Tuning a minibinder against Rof, change by change

The target is the transcriptional antiterminator Rof from Acidiferrobacter.

Target sequence: MDDTYRPIPCAVQDRYERAIITGQPLSLDWSSGDLRLNDRVRILDLETAQGAEYVRFADRHGRIHRVRLDHVRLHDDP

Starting minibinder: SREEELRRLDQIIAIPRPFPEEFQAQVAAAKAAGKAEPFDEEQFQRKIQEFLKNNPDVAAAYADPGSLAGQYVRRSLESFKKRTQLAIAAQ

All the structures here are computer models of the two proteins together, and every outcome is a prediction rather than a measurement.

With Q26E/Y72F, the first candidate was predicted to grip the target better than the starting design. Y72, in the binder's fourth helix, had hydrogen bonded to the target's D14 and rested against its E17. Phenylalanine gave up the hydroxyl and its bond but kept the ring, which now lay against the target's D14, E17 and I21. That suggests the site valued a flat, nonpolar surface more than the hydrogen bond. Position 26, in the first helix, stayed out of contact, though its share of the gain cannot be separated out. Both changes were kept, and this candidate became the template, the best design so far and the base for further changes.

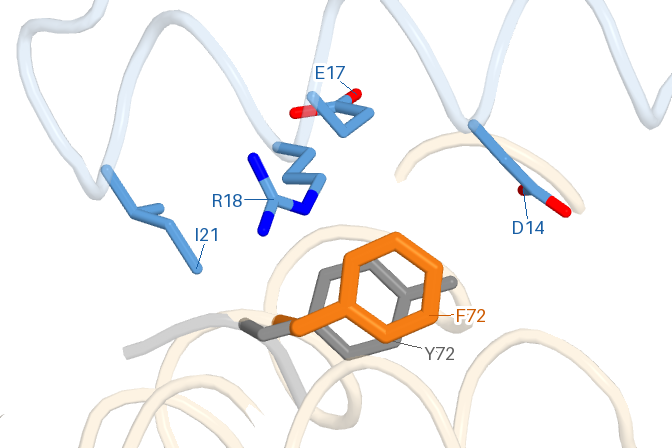
Y72F beside the target's D14, E17, R18 and I21, with the old side chain in gray, the new one in orange and target residues in blue. Only one of the repeated predictions is pictured each time, with dashes for its possible hydrogen bonds; the discussion ignores those that don't recur across predictions.

Next came I13L/K82M, and the predicted verdict was an impaired binder. Leucine at 13, in the first helix, met the same target residues as isoleucine, D14 and R18. Methionine at 82, in the fourth helix, only grazed the target's T48, as lysine had. The differences lay elsewhere: the binder's R17 lost touch with the target's C10, and its L86 with T48. Small changes in shape may have unsettled these neighbors, but the contacts at the changed positions did not explain the decline.

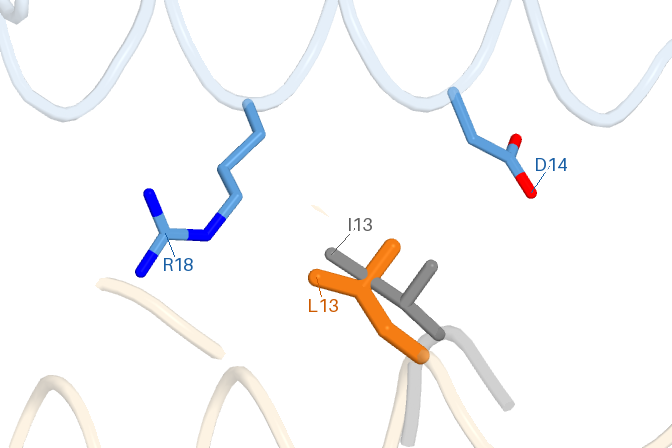
I13L with the target's D14 and R18.

Relative to the template, R17N/K82Y made a poorer binder in the prediction. The binder's R17, in the first helix, had formed a salt bridge with the target's D14 and leaned on C10. Asparagine, shorter and uncharged, lost the bridge and only brushed C10. Tyrosine at 82 gained contacts, settling against the target's T48 and E53 and hydrogen bonding to the backbone of A52, although the binder's L86 again left T48. A plausible reading is that the new contacts could not make up for the lost charge pair.

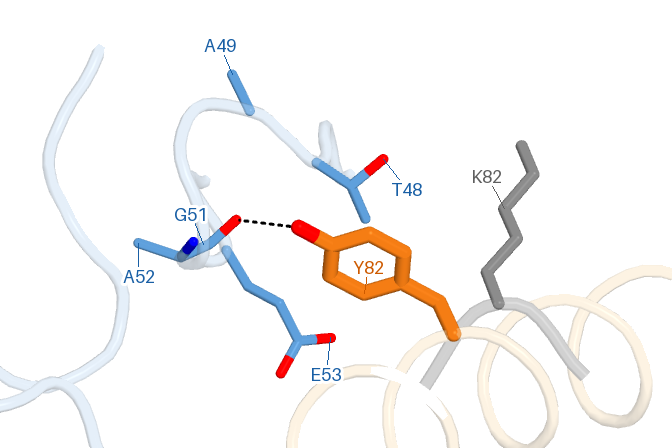
K82Y with the target's T48, A49, G51, A52 and E53.

Under R75Q/R83M, predicted binding was far worse, and the model could not place the binder with any confidence. In the template, both of these fourth-helix arginines were closely engaged. R75 formed salt bridges with the target's E17 and D45 and lay against I20. R83 paired with the target's E53, hydrogen bonded to Q13 and the backbone of I8, and pressed against those same residues. Glutamine and methionine are fairly long but carry no charge, so this acidic face probably lost partners it needed. How much each arginine mattered alone remained open.

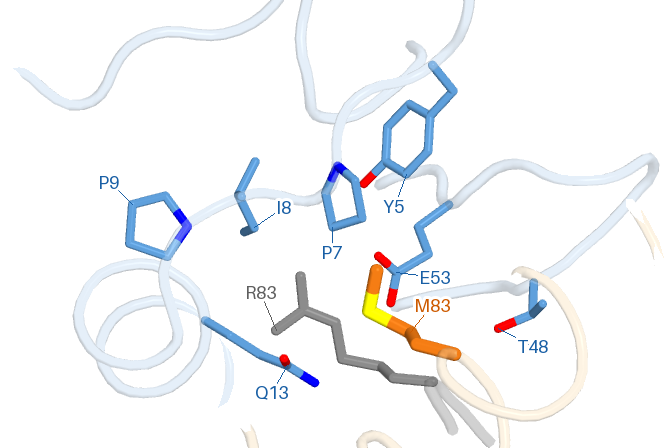
R83M, with the variant laid onto the earlier design's pose, near the target's Y5, P7, I8, P9, Q13, T48 and E53.

With I13D/F72W, computed binding came out much weaker than for the template. Aspartate at 13 made a salt bridge with the target's R18, but gave up isoleucine's nonpolar contact with D14 and R18 and put a negative charge close to D14. Tryptophan at 72 still covered the target's D14 and E17, but reached R18 in place of I21. The binder's R17 and E21 also came away from the target's C10. Charge repulsion, an oversized ring or both could have outweighed the new bridge.

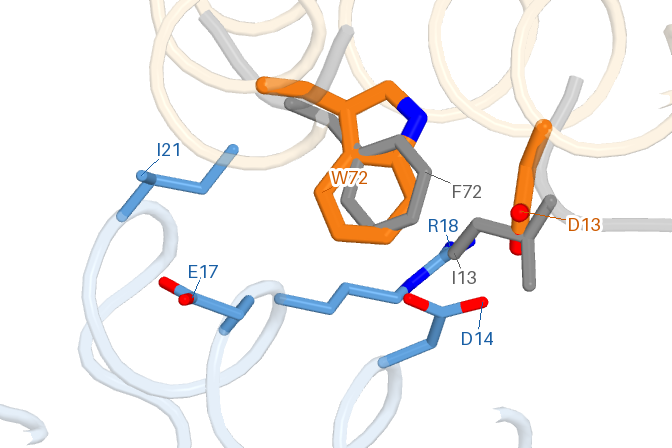
F72W and I13D with the target's D14, E17, R18 and I21.

Carrying F72H/L86A, the binder was expected to be far weaker than the template, and no reliable docked arrangement emerged. Histidine offered a smaller, more polar ring where phenylalanine had covered the target's D14, E17 and I21. Alanine removed most of the side chain with which L86, late in the fourth helix, had reached the target's T48, G51, A52 and E53. Thinning the nonpolar contact at two separate sites was a likely cause.

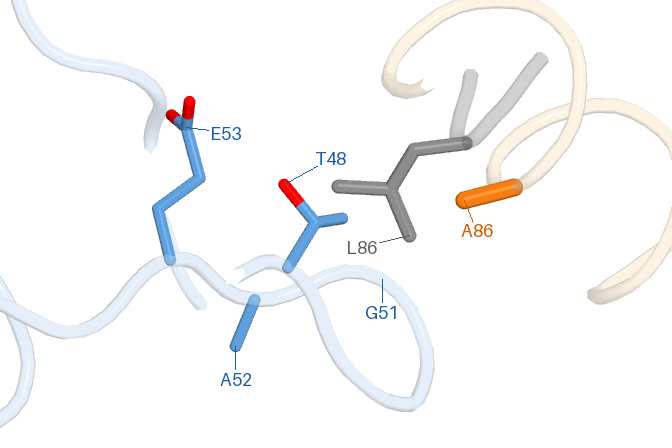
L86A with the target's T48, G51, A52 and E53.

With A59G/F80A, the binder was predicted to hold the target better than the template did. Neither position 59, in the third helix, nor position 80, in the fourth, had lasting contact with the target before or after. The binder's R17 and E21 even lost their contacts with the target's C10, so the interface offered no explanation for the gain. Removing a bulky ring might have let the helices settle differently, but that is only a guess. Both changes went into the template.

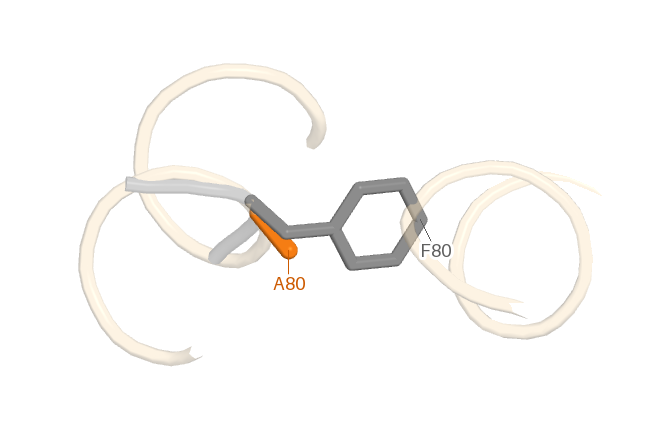
F80A, with no target residue close enough to be drawn.

For P16V/A36L, the computed verdict was an improved binder. Position 16 in the first helix and position 36 in a loop both stayed clear of the target, but contacts shifted elsewhere. The binder's I13 gained contact with the target's D14, its R17 with A11, and its E21 with C10. Meanwhile the binder's S79 lost a hydrogen bond to the target's E17, and R83 lost one to Q13. Proline restricts the backbone and cannot donate a backbone hydrogen bond, so replacing it may have helped the first helix seat itself, though A36L could also have contributed. This candidate became the template.

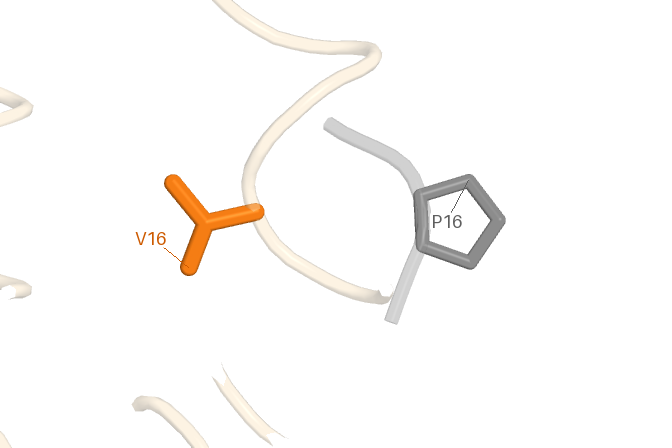
P16V, with the old binder laid onto the new pose and no target residue near enough to be drawn.

Compared with that template, R17V/L68V made a much poorer binder in the model. Valine at 17 touched the target's A11 and D14 but could not replace arginine's salt bridge to D14. Valine at 68, in the fourth helix, still met the target's I21, as leucine had. Other contacts were reshuffled, with the binder's S76 gaining a hydrogen bond to the target's D14 and its I13 losing touch with that residue. As with R17N, the missing positive charge was a reasonable suspect, although the shorter side chain at 68 may have added to the cost.

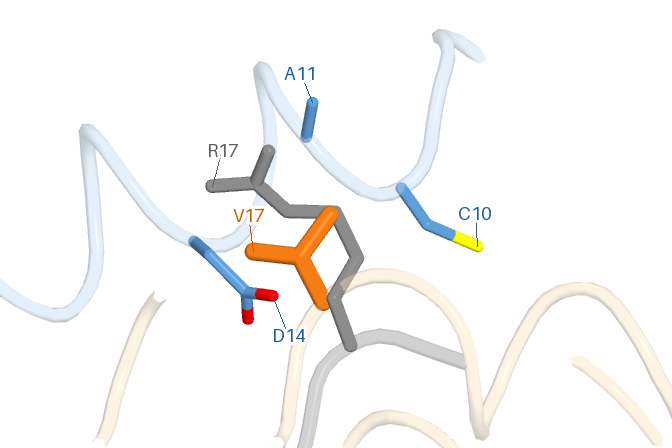
R17V with the target's C10, A11 and D14.

Under K82P/R83V, binding was predicted to be worse. Valine at 83 only skimmed the target's P7, Q13 and E53, losing both the salt bridge to E53 and the hydrogen bond to the backbone of I8. Proline at 82 made firmer contact with the target's T48, and the binder's L86 returned to it too. Those gains apparently did not compensate, and a proline may also have strained the fourth helix.

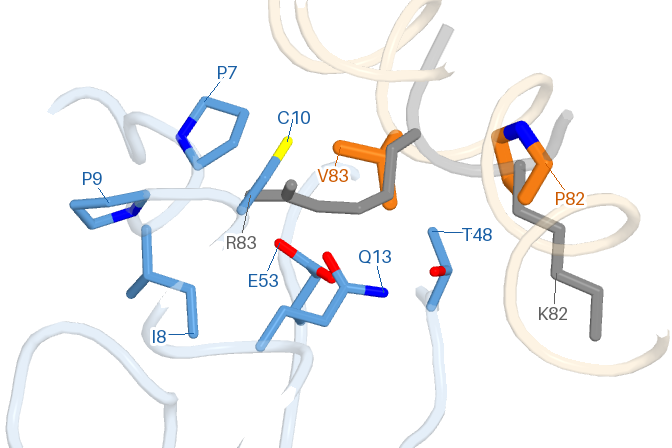
R83V and K82P with the target's P7, I8, P9, C10, Q13, T48 and E53.

With S76K/L86Y, modeled binding came out weaker than for the template. Serine at 76, in the fourth helix, had hardly reached the target's D14, whereas lysine formed a salt bridge with it and a hydrogen bond with Q13. Tyrosine at 86 kept leucine's contact with the target's G51 but traded Y5 and E53 for Q50, and the binder's R83 no longer nestled against I8. The larger ring may have fitted poorly, or lysine may have crowded the interface despite its attractive bonds.

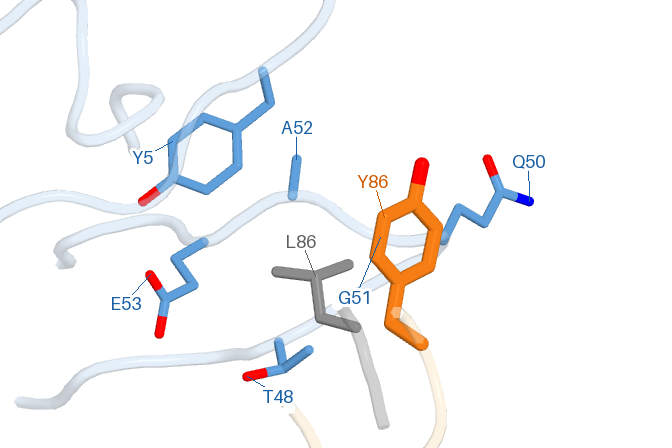
L86Y with the target's Y5, T48, Q50, G51, A52 and E53.

Carrying R83S/L86R, the binder was probably far weaker than the template, according to the prediction. Serine at 83 kept none of arginine's contacts with the target's I8, Q13 and E53. The new arginine at 86 took over the salt bridge to E53 and stayed against G51, but lost leucine's contact with Y5. Moving the charge a turn along the helix was not enough, perhaps because the hydrogen bond to the target's backbone went unreplaced.

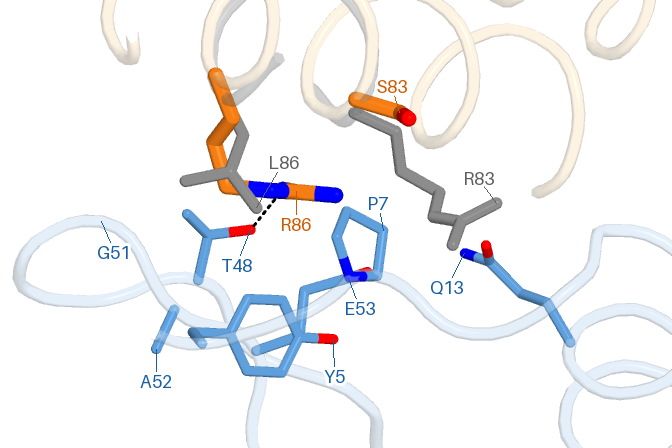
L86R and R83S with the target's Y5, P7, Q13, T48, G51, A52 and E53.

With L6R/L9S, the binder was expected to grip the target far worse, and its placement became uncertain. In the template's first helix, L6 had lightly touched the target's R18 and T22, while L9 sat against I21. Arginine would bring a positive charge near the target's R18, and serine would offer I21 little nonpolar cover. Either could have loosened this end of the interface, and the leucines may also have supported the binder's own fold.

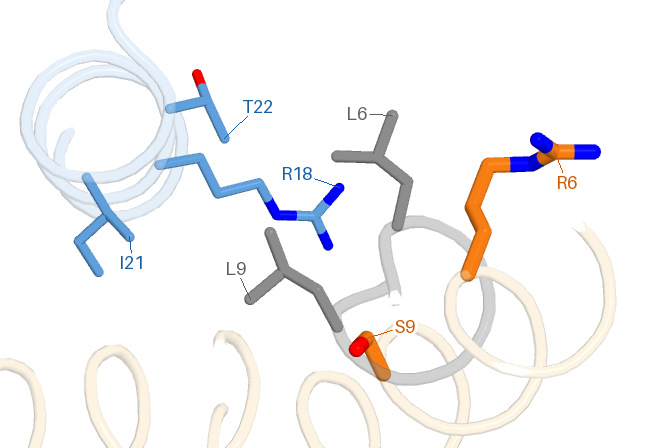
L9S and L6R with the target's R18, I21 and T22.

The predicted verdict on S76H/R83K was a greatly impaired binder. Histidine at 76 added a hydrogen bond to the target's D14. Lysine at 83 preserved the bridge to E53 and the bond to the backbone of I8, and also bonded to Q13, but its close packing moved from I8 and E53 toward C10. The binder's R75 lost its snug fit against the target's E17. These contacts hardly accounted for so large a drop. Arginine's broad, flat tip may matter at 83, or position 76 may tolerate bulk poorly, which would also fit S76K.

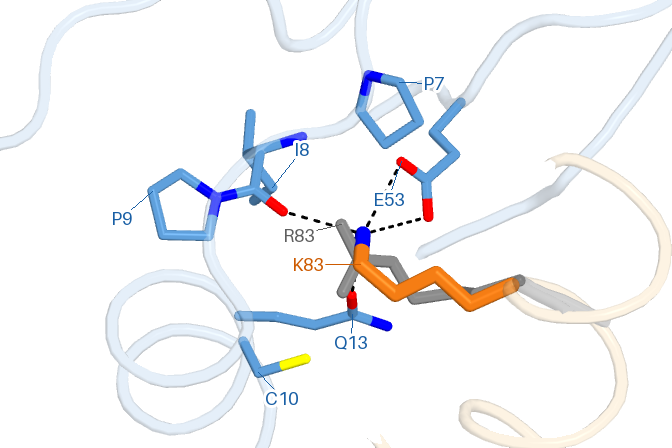
R83K with the target's P7, I8, P9, C10, Q13 and E53.

Relative to the template, R2P/E21D gave a poorer binder in the prediction. R2, at the start of the first helix, had hydrogen bonded to the backbone of the target's T22, and proline made no lasting contact. Aspartate at binder position 21, later in that helix, touched the target's C10 as glutamate had. The binder's R83 regained its bond to Q13 but fitted less closely against I8. The lost bond to T22 was the most visible cost.

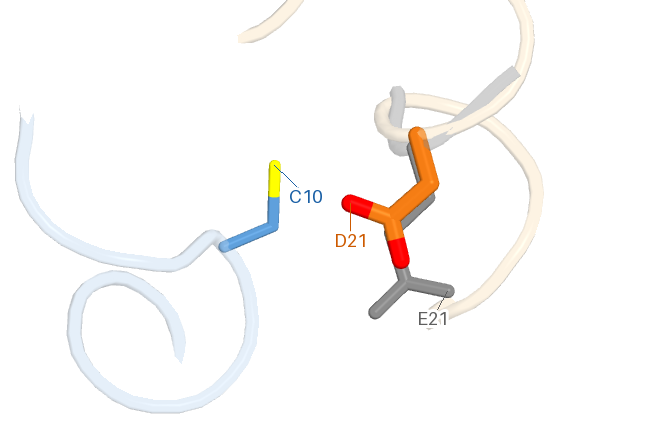
E21D with the target's C10.

Under R2L/E21D, predicted binding was worse than for the template. Leucine at 2 also failed to engage the target's T22, and aspartate again kept the contact with C10. The binder's R83 shifted as before, and its S79 regained a bond to the target's E17. Leucine suits a helix well, so proline's rigidity was unlikely to be the whole problem in the previous candidate. Both lacked the T22 bond, but both also carried E21D, so either could have been responsible.

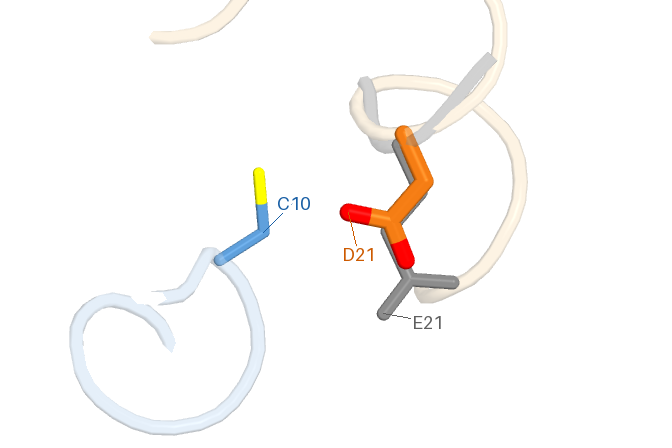
E21D and the target's C10, shown in the R2L/E21D candidate.

The best design overall was the template reached with P16V/A36L, carrying P16V/Q26E/A36L/A59G/Y72F/F80A in all. It had a confidently modeled interface and was predicted to bind far better than the start, although only one changed position, 72, touched the target.

Final minibinder: SREEELRRLDQIIAIVRPFPEEFQAEVAAAKAAGKLEPFDEEQFQRKIQEFLKNNPDVGAAYADPGSLAGQFVRRSLESAKKRTQLAIAAQ

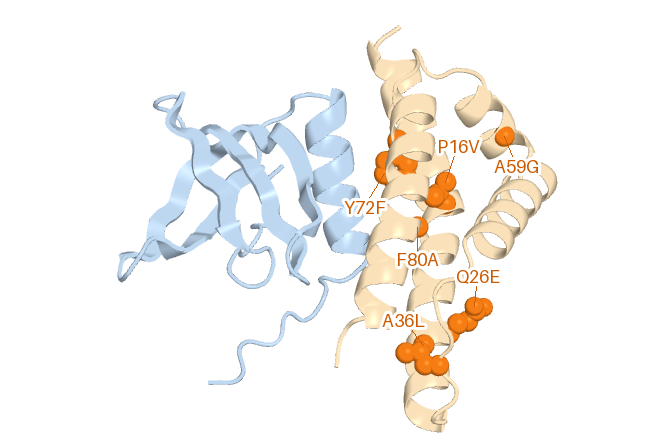
The whole final complex, with the target in pale blue, the binder in pale orange and the side chains that differ from the start as orange spheres.

Since changes always came in pairs, the lessons for single positions are inferences. The predictions favored a binder that met Rof's acidic residues with arginines from its first and fourth helices: R17 for the target's D14, R75 for E17 and D45, and R83 for E53 and the backbone of I8. At the edge, they favored keeping R2, which bonded to the backbone of the target's T22. The binder's D10, paired with the target's R18, and its S79, bonded to Q13, were present in the best design but never varied.

Around those charges, the predictions favored nonpolar side chains of the appropriate size: phenylalanine at 72 over the target's D14 and E17, isoleucine at 13 against D14 and R18, leucines at 9 and 68 against I21, and leucine at 86 against Y5, G51 and E53. They went against candidates that replaced the interface arginines, even with lysine at 83, enlarged S76, or swapped those nonpolar residues for smaller, bulkier or charged ones. A new salt bridge or hydrogen bond did not guarantee better predicted binding, while changes away from the target sometimes improved it.